# Side-chain swaps in a minibinder against an RsaL-like HTH protein

The target was an RsaL-like HTH domain-containing protein from Betaproteobacteria.

Target sequence: MKAPNYTGEEVLAIRKKLRMNQMEFWWPLGITQSGGSRYESGRNIPKTVQKLLAIAYGTEKQSAAVVEALRKRDA

Starting binder sequence: SEMAERFLERVDMELLLQAALAIRISIRLGLSPEKRKKLLKKFMKQRKKEQKAARKEMKKIQKIEEELNQ

Co-folded model of the target and the binder:
């Protein structure tokens, strides 16, 4: 249905609400603190990163859909 | 080889997916910031260990392939 399309502003807001620092937020997704800082400042967020953001921080429905799509691709 | 490269890509993606799900679960459980950080740090250490093991295993397979081609 809808592909995830977070903006840097939206991701920053999510992180602040969760009271996570940039390392805590980005590092588990395979992204350096500096890379995450650039995304939050408006650098284009690649589709793969968009999917990881949706899995980790998105709605229950979107997270489940992204996980299913990623695992189905390998079948 | 392409097969070895695809295997490592699959391992890396699955570990990232599992890390993302672990974050989601820690938030859902309402863990304190201290407990959440501790859990994620432990998971990241385990992920690094698994990535290293996968690369080591691939290196062994490549060495065997080299020996068979001699």
């Amino acid at each position: 249905m809808k592909a995830p399309n977070y903006t840097g502003e939206e991701v920053l807001a999510i992180r602040k609400k969760l009271r996570m620092n940039q390392m805590e937020f980005w590092w588990p997704l395979g992204i350096t603190q500096s890379g995450g800082s650039r995304y939050e400042s408006g650098r284009n967020i690649p589709k793969t990163v968009q999917k990881l953001l949706a899995i980790a921080y998105g709605t229950e429905k979107q997270s489940a859909a992204v996980v299913e799509a990623l695992r189905k691709r390998d079948a | 080889s392409e097969m070895a490269e695809r295997f490592l890509e699959r391992v890396d993606m699955e570990l990232l997916l599992q890390a993302a799900l672990a974050i989601r679960i820690s938030i859902r459980l309402g863990l304190s910031p201290e407990k959440r950080k501790k859990l994620l740090k432990k998971f990241m250490k385990q992920r690094k260990k698994e990535q290293k093991a996968a690369r080591k295993e691939m290196k062994k397979i490549q060495k065997i392939e080299e020996e068979l081609n001699q």

All structures here were predicted by computer, and all outcomes were calculated from their binding interfaces rather than measured.

## The contacts along both binder helices

The first candidate carried R47W in binder helix 2, where the arginine had hydrogen-bonded to the backbone of target P28. Predicted binding was weaker, so the starting sequence remained the working design. The tryptophan found no steady partner, and binder L17 and I23 lost their respective contacts with target L70 and L29. A rigid ring probably could not reach the backbone as the long, flexible arginine had.

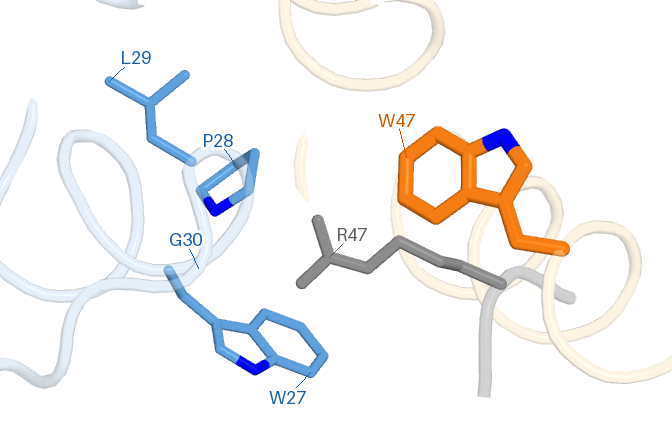
R47W beside target W27, P28, L29 and G30, with the old side chain in gray, the new one in orange and target residues in blue. Here and below, any dashes link polar atoms that lie close in one sampled model; the text counts only contacts that most of the models share.

L16I and L17A came together in helix 1. Binder L16 had rested against target L29 and L52, and L17 against target I55, V67 and L70. The pair was predicted to impair binding and was dropped. The binder could not be placed reliably, leaving its new contacts unknown. Reshaping one leucine and shortening the other may have spoiled the hydrophobic fit.

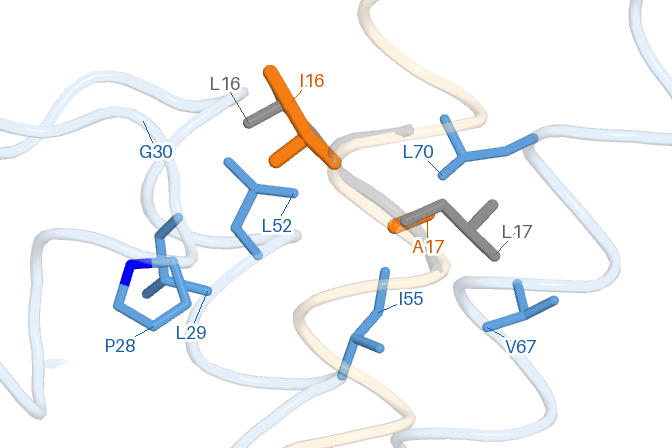
L16I and L17A with target L29, L52, I55, V67 and L70.

The next candidate combined I27Y and R36A. Binder I27 had lain against target L18 and Y57, while R36 had made a hydrogen bond to the backbone of target L18 and a salt bridge with target E24. The modelled interaction got much weaker, and neither swap was kept. No trustworthy pose emerged, so crowding by the tyrosine and loss of the arginine's polar contacts both remained possible causes.

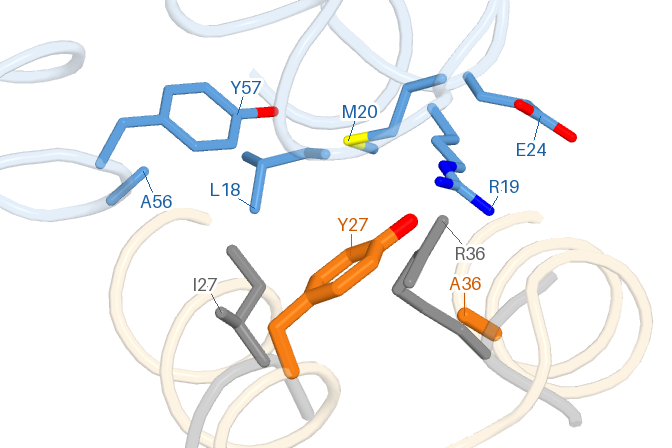
I27Y and R36A with target L18, R19, E24 and Y57.

I23F and R24V changed adjacent residues in helix 1. Binder I23 had sat among target P28, L29, A56 and Y57. Binder R24 had hydrogen-bonded to the target backbone at I55, G58 and T59 and to S63, leaned on A56 and S63, and formed a salt bridge with E60. Predicted affinity was far lower, and the pair was discarded. The pose was uncertain, but a valine side chain cannot supply those polar bonds, and phenylalanine may also have been too bulky.

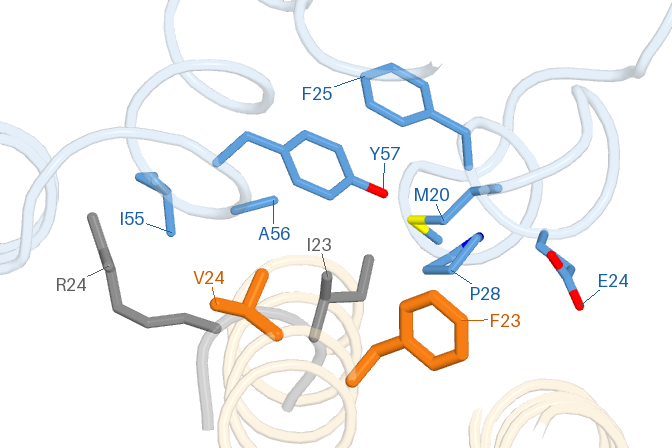
I23F and R24V among target F25, P28, I55, A56 and Y57.

## Around target W27 and P28

I25E in helix 1 and F43M in helix 2 replaced two binder residues that had no consistent contact with the target. Together they were predicted to be advantageous, and both entered the working design. Binder E25 stayed off the interface, while M43 only grazed target P28. Three contacts disappeared: binder I23 with target L29, the hydrogen bond from binder R24 to target S63, and the salt bridge from binder R28 to target E60. These changes did not explain the gain, and neither swap could be credited alone.

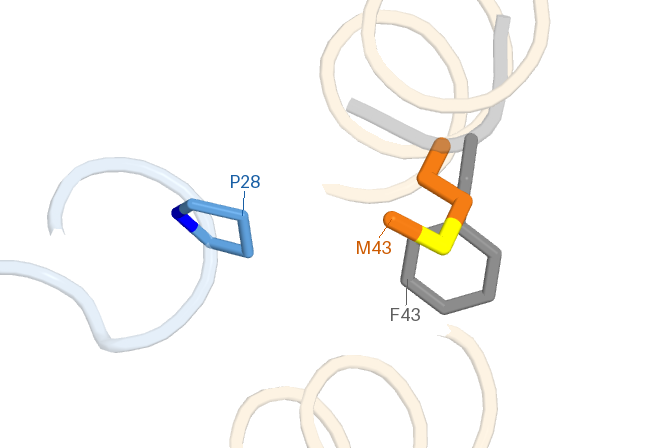
F43M beside target P28.

R47Y replaced the arginine that now lay against target P28 and hydrogen-bonded to the backbones of both W27 and P28. Predicted binding was weaker, and arginine stayed. The tyrosine made no lasting contact, and binder A19 came away from target P28. Like tryptophan, this aromatic side chain seemed unable to stand in for arginine's hydrogen-bonding tip.

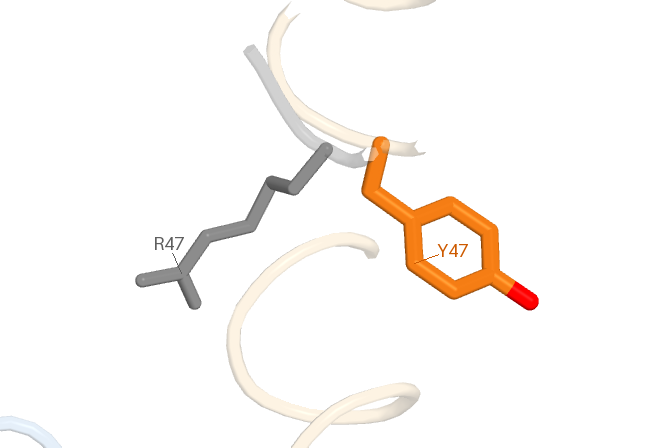
R47Y with the old binder laid onto the new pose, and no target residue near enough to draw.

## Target I55 to D74, and nearby L18

R24V was then tried alone, removing the side chain that bonded to the target backbone at I55, G58 and T59, touched A56 and S63, and paired with E60. The swap was predicted to be severely damaging and was set aside. Again the binder had no dependable placement. Valine here sufficed for a large loss without I23F, suggesting that the arginine anchored helix 1 to this helix end and loop of the target.

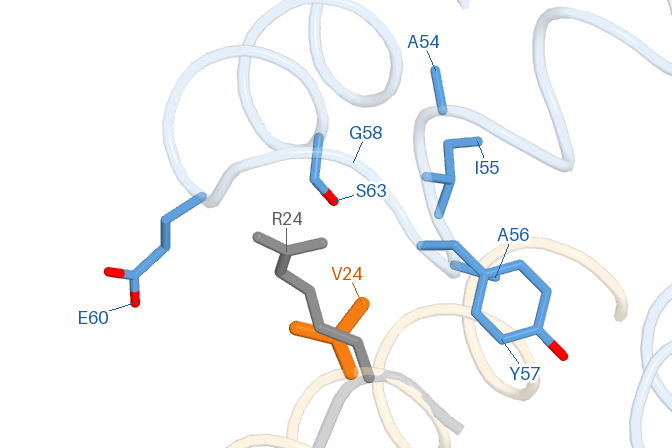
R24V with target I55, A56, G58, E60 and S63.

Another candidate paired R10V with L21R in helix 1. Binder R10 had rested on target D74, and L21 on target I55 and V67. Predicted affinity fell sharply, so the working design was unchanged. Binder V10 had no regular partner, and R21 sat near the positive charge of target R71, although binder R24 regained its hydrogen bond to target S63. Repulsion and lost hydrophobic packing were plausible causes, but the share due to R10V could not be separated.

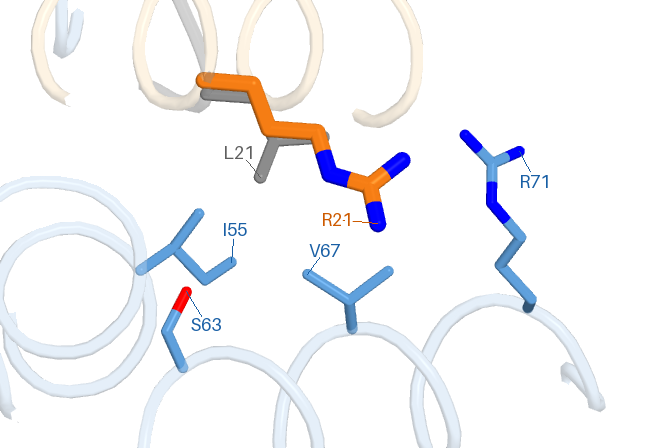
L21R with target I55, S63, V67 and R71.

I27A trimmed the binder isoleucine that touched target L18 and Y57. It was predicted to be tolerated, with no real gain, and isoleucine was retained. The alanine reached neither residue. Meanwhile binder R24 gained a hydrogen bond to target S63, binder R36 gained one to the backbone of target L18, and binder M44 met target P28. These may have offset the loss, or the packing at position 27 may have mattered little.

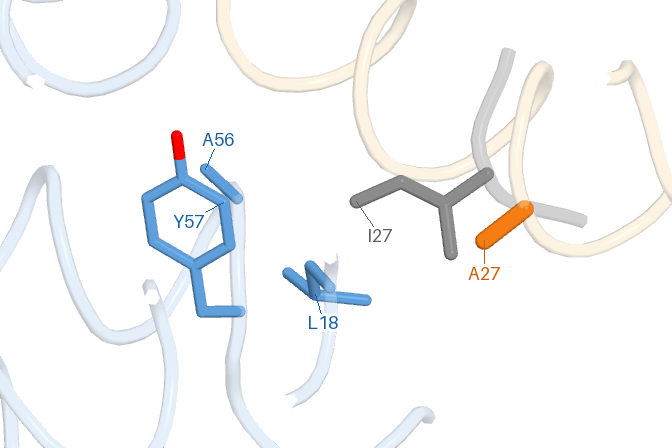
I27A with target L18, A56 and Y57.

L21F and K37H altered one residue on each helix. Binder L21 had contacted target I55 and V67, and K37 had lain against target E24. The modelled interaction got far weaker, and both swaps were dropped. The new side chains kept the same partners, but binder R10 lost target D74 and binder L17 lost target L70. The larger ring at position 21 may have nudged helix 1 away, though exchanging a positive lysine for a mostly neutral histidine beside a glutamate could also have contributed.

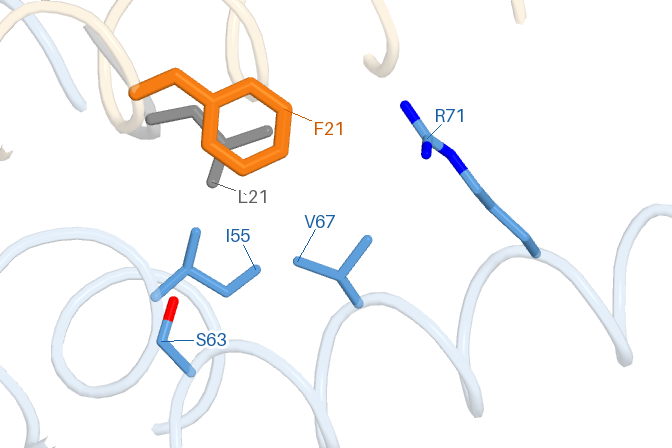
L21F with target I55, S63, V67 and R71.

## The edge of the interface and target E24

S26M changed a helix 1 serine that had no stable target contact. Predicted binding was stronger, and the methionine joined the working design. It had no target partner either, although binder M44 now settled against target P28. The effect was presumably indirect, perhaps because methionine favors a helix more than serine does.

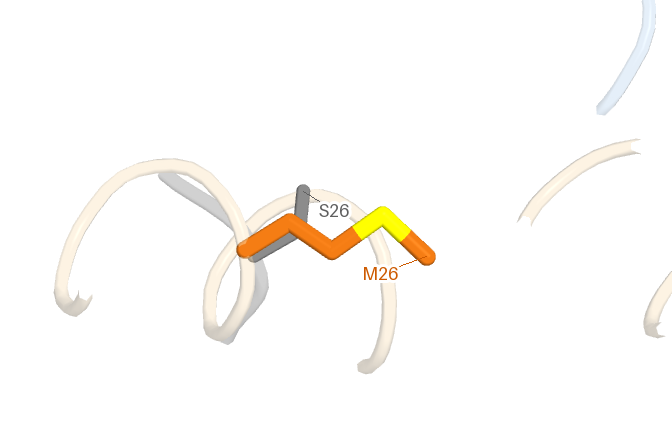
S26M, with no target residue close enough to be drawn.

K37R replaced a helix 2 lysine that by then only brushed target E24. Predicted affinity was essentially unchanged, so lysine stayed. The arginine lay against target E24 and formed a salt bridge with it. Such a pair may add little where water competes for both charges.

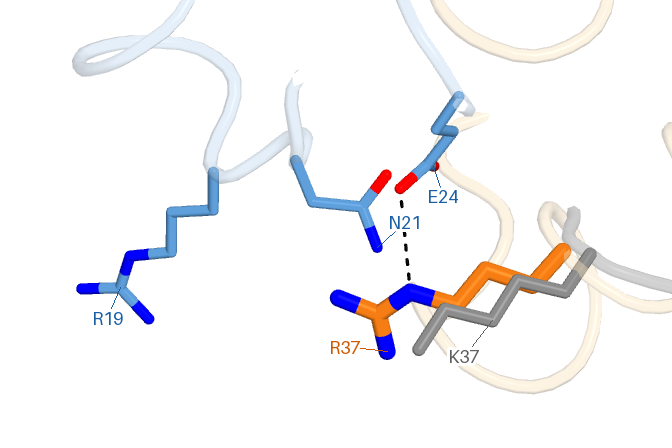
K37R with target R19, N21 and E24.

## The middle of binder helix 1

L21T put a smaller, more polar residue in place of the leucine resting on target I55 and V67. This was predicted to impair binding and was not carried forward. The threonine kept only a glancing contact with I55. It was probably too short to span the hydrophobic patch, which leucine seemed to fit better than any replacement tried.

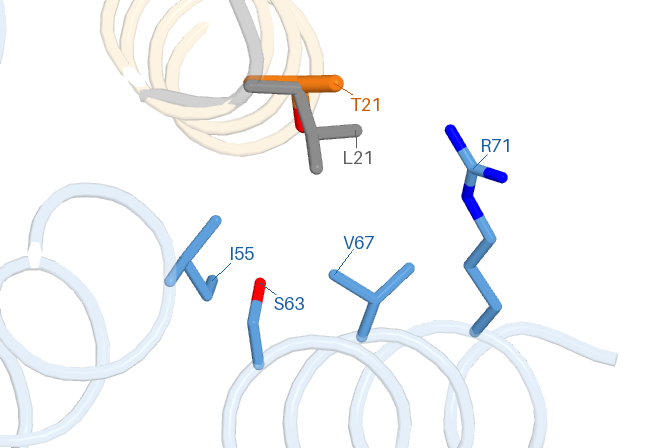
L21T with target I55, S63, V67 and R71.

A19G removed the binder methyl group that sat against target P28. The modelled interaction got stronger, and glycine became part of the working design. It scarcely met P28, but binder I23, R36 and L40 gained packing against target L29, E24 and M23, respectively. In exchange, binder L16, L17 and L21 eased away from target L29, L70 and V67. Glycine usually destabilizes a helix, but here the extra room may have let the binder seat itself differently.

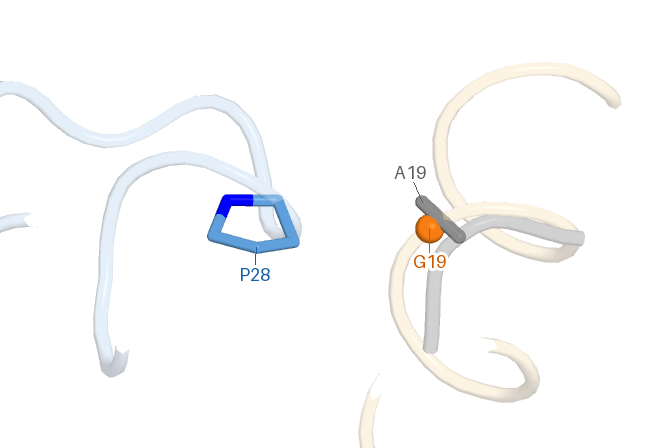
A19G beside target P28.

## Binder helix 2 against target W27

M44K introduced a charge where the binder methionine had touched target M23 and W27. Predicted binding stayed about level, and methionine was kept. The lysine held on to W27 but not M23, and binder R24 lost its bond to the backbone of target T59. The hydrocarbon stem of lysine could probably cover the tryptophan ring much as methionine had.

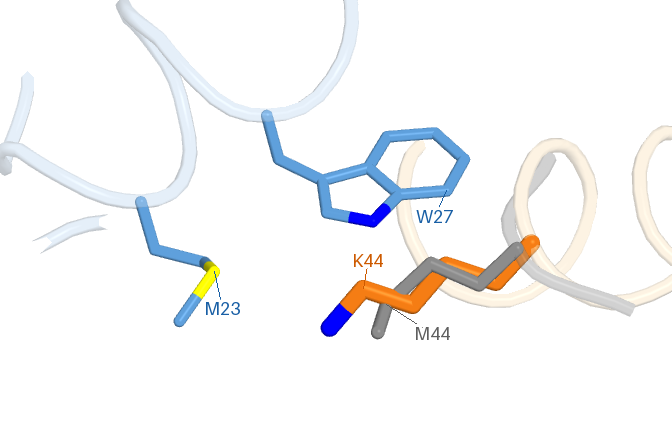
M44K with target M23 and W27.

R47I exchanged the arginine that lay across target W27 and P28 and hydrogen-bonded to both backbones. Predicted affinity was much lower, and the swap was rejected. Isoleucine made no persistent contact. Binder I23 traded target L29 and A56 for M20, and binder L40 left target M23, while binder R10 and R24 picked up target D74 and A56. As with tryptophan and tyrosine, losing the backbone hydrogen bonds was the likely cost.

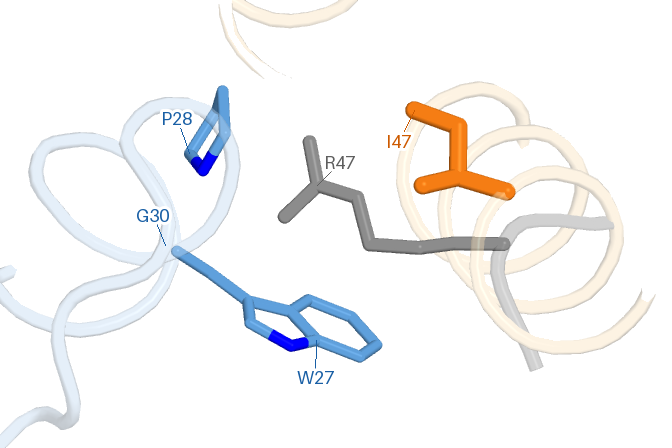
R47I with target W27, P28 and G30.

## Target V67, L70 and R71

L17I in helix 1 was combined with M58A in helix 2. Binder L17 had by then only skimmed target L52, I55, L70 and R71, and M58 had no steady partner. The pair was predicted to improve binding, and both swaps were kept. Binder I17 fitted against target V67, L70 and R71, while binder L16 and L21 recovered target L29 and V67. Isoleucine's branching may have suited this surface, although its effect was not isolated from that of M58A.

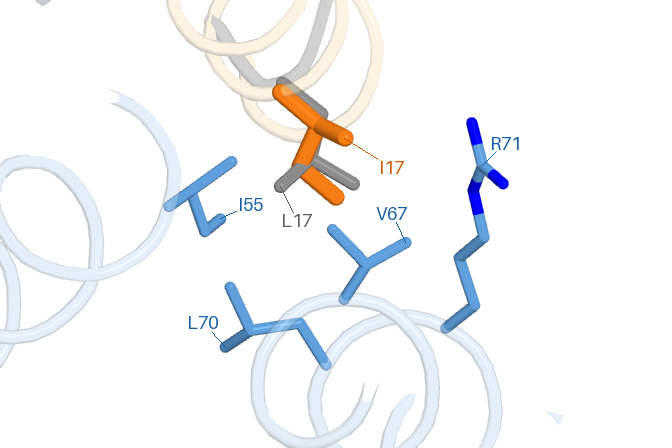
L17I with target I55, V67, L70 and R71.

## The whole interface

The best design overall carried L17I, A19G, I25E, S26M, F43M and M58A. Its predicted binding was far stronger than that of the starting sequence, and its interface was modelled with confidence.

Final binder sequence: SEMAERFLERVDMELLIQGALAIREMIRLGLSPEKRKKLLKKMMKQRKKEQKAARKEAKKIQKIEEELNQ

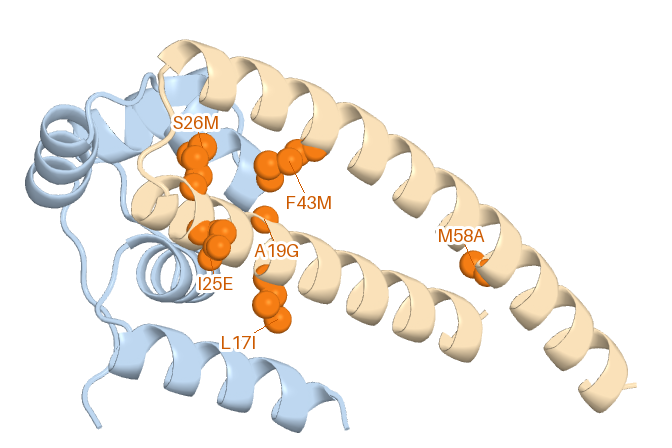
The final complex, with the target in pale blue, the binder in pale orange and side chains that differ from the start as orange spheres.

The predictions favor two binder arginines that hydrogen-bond to the target backbone: R24 at target I55, G58 and T59, and R47 at target W27 and P28. Around them they favor a mostly aliphatic face on helix 1. Binder L16 and I23 cover target L29 and its neighbors, A20 sits on target I55 and A56, and I17 and L21 cover the patch around target V67. On helix 2, binder L40, M43 and M44 gather around target W27, while the salt bridges from binder E14 to target R71 and from binder R36 to target E24 flank the site.

The models also prefer glycine at binder position 19 and methionine at 26, and they tolerate alanine at 27, arginine at 37 and lysine at 44. They argue against valine at 24, aromatic residues or isoleucine at 47, and threonine at 21. Arginine or phenylalanine at 21, and the pairs L16I with L17A and I27Y with R36A, also look best avoided, though those swaps were only modelled in combination.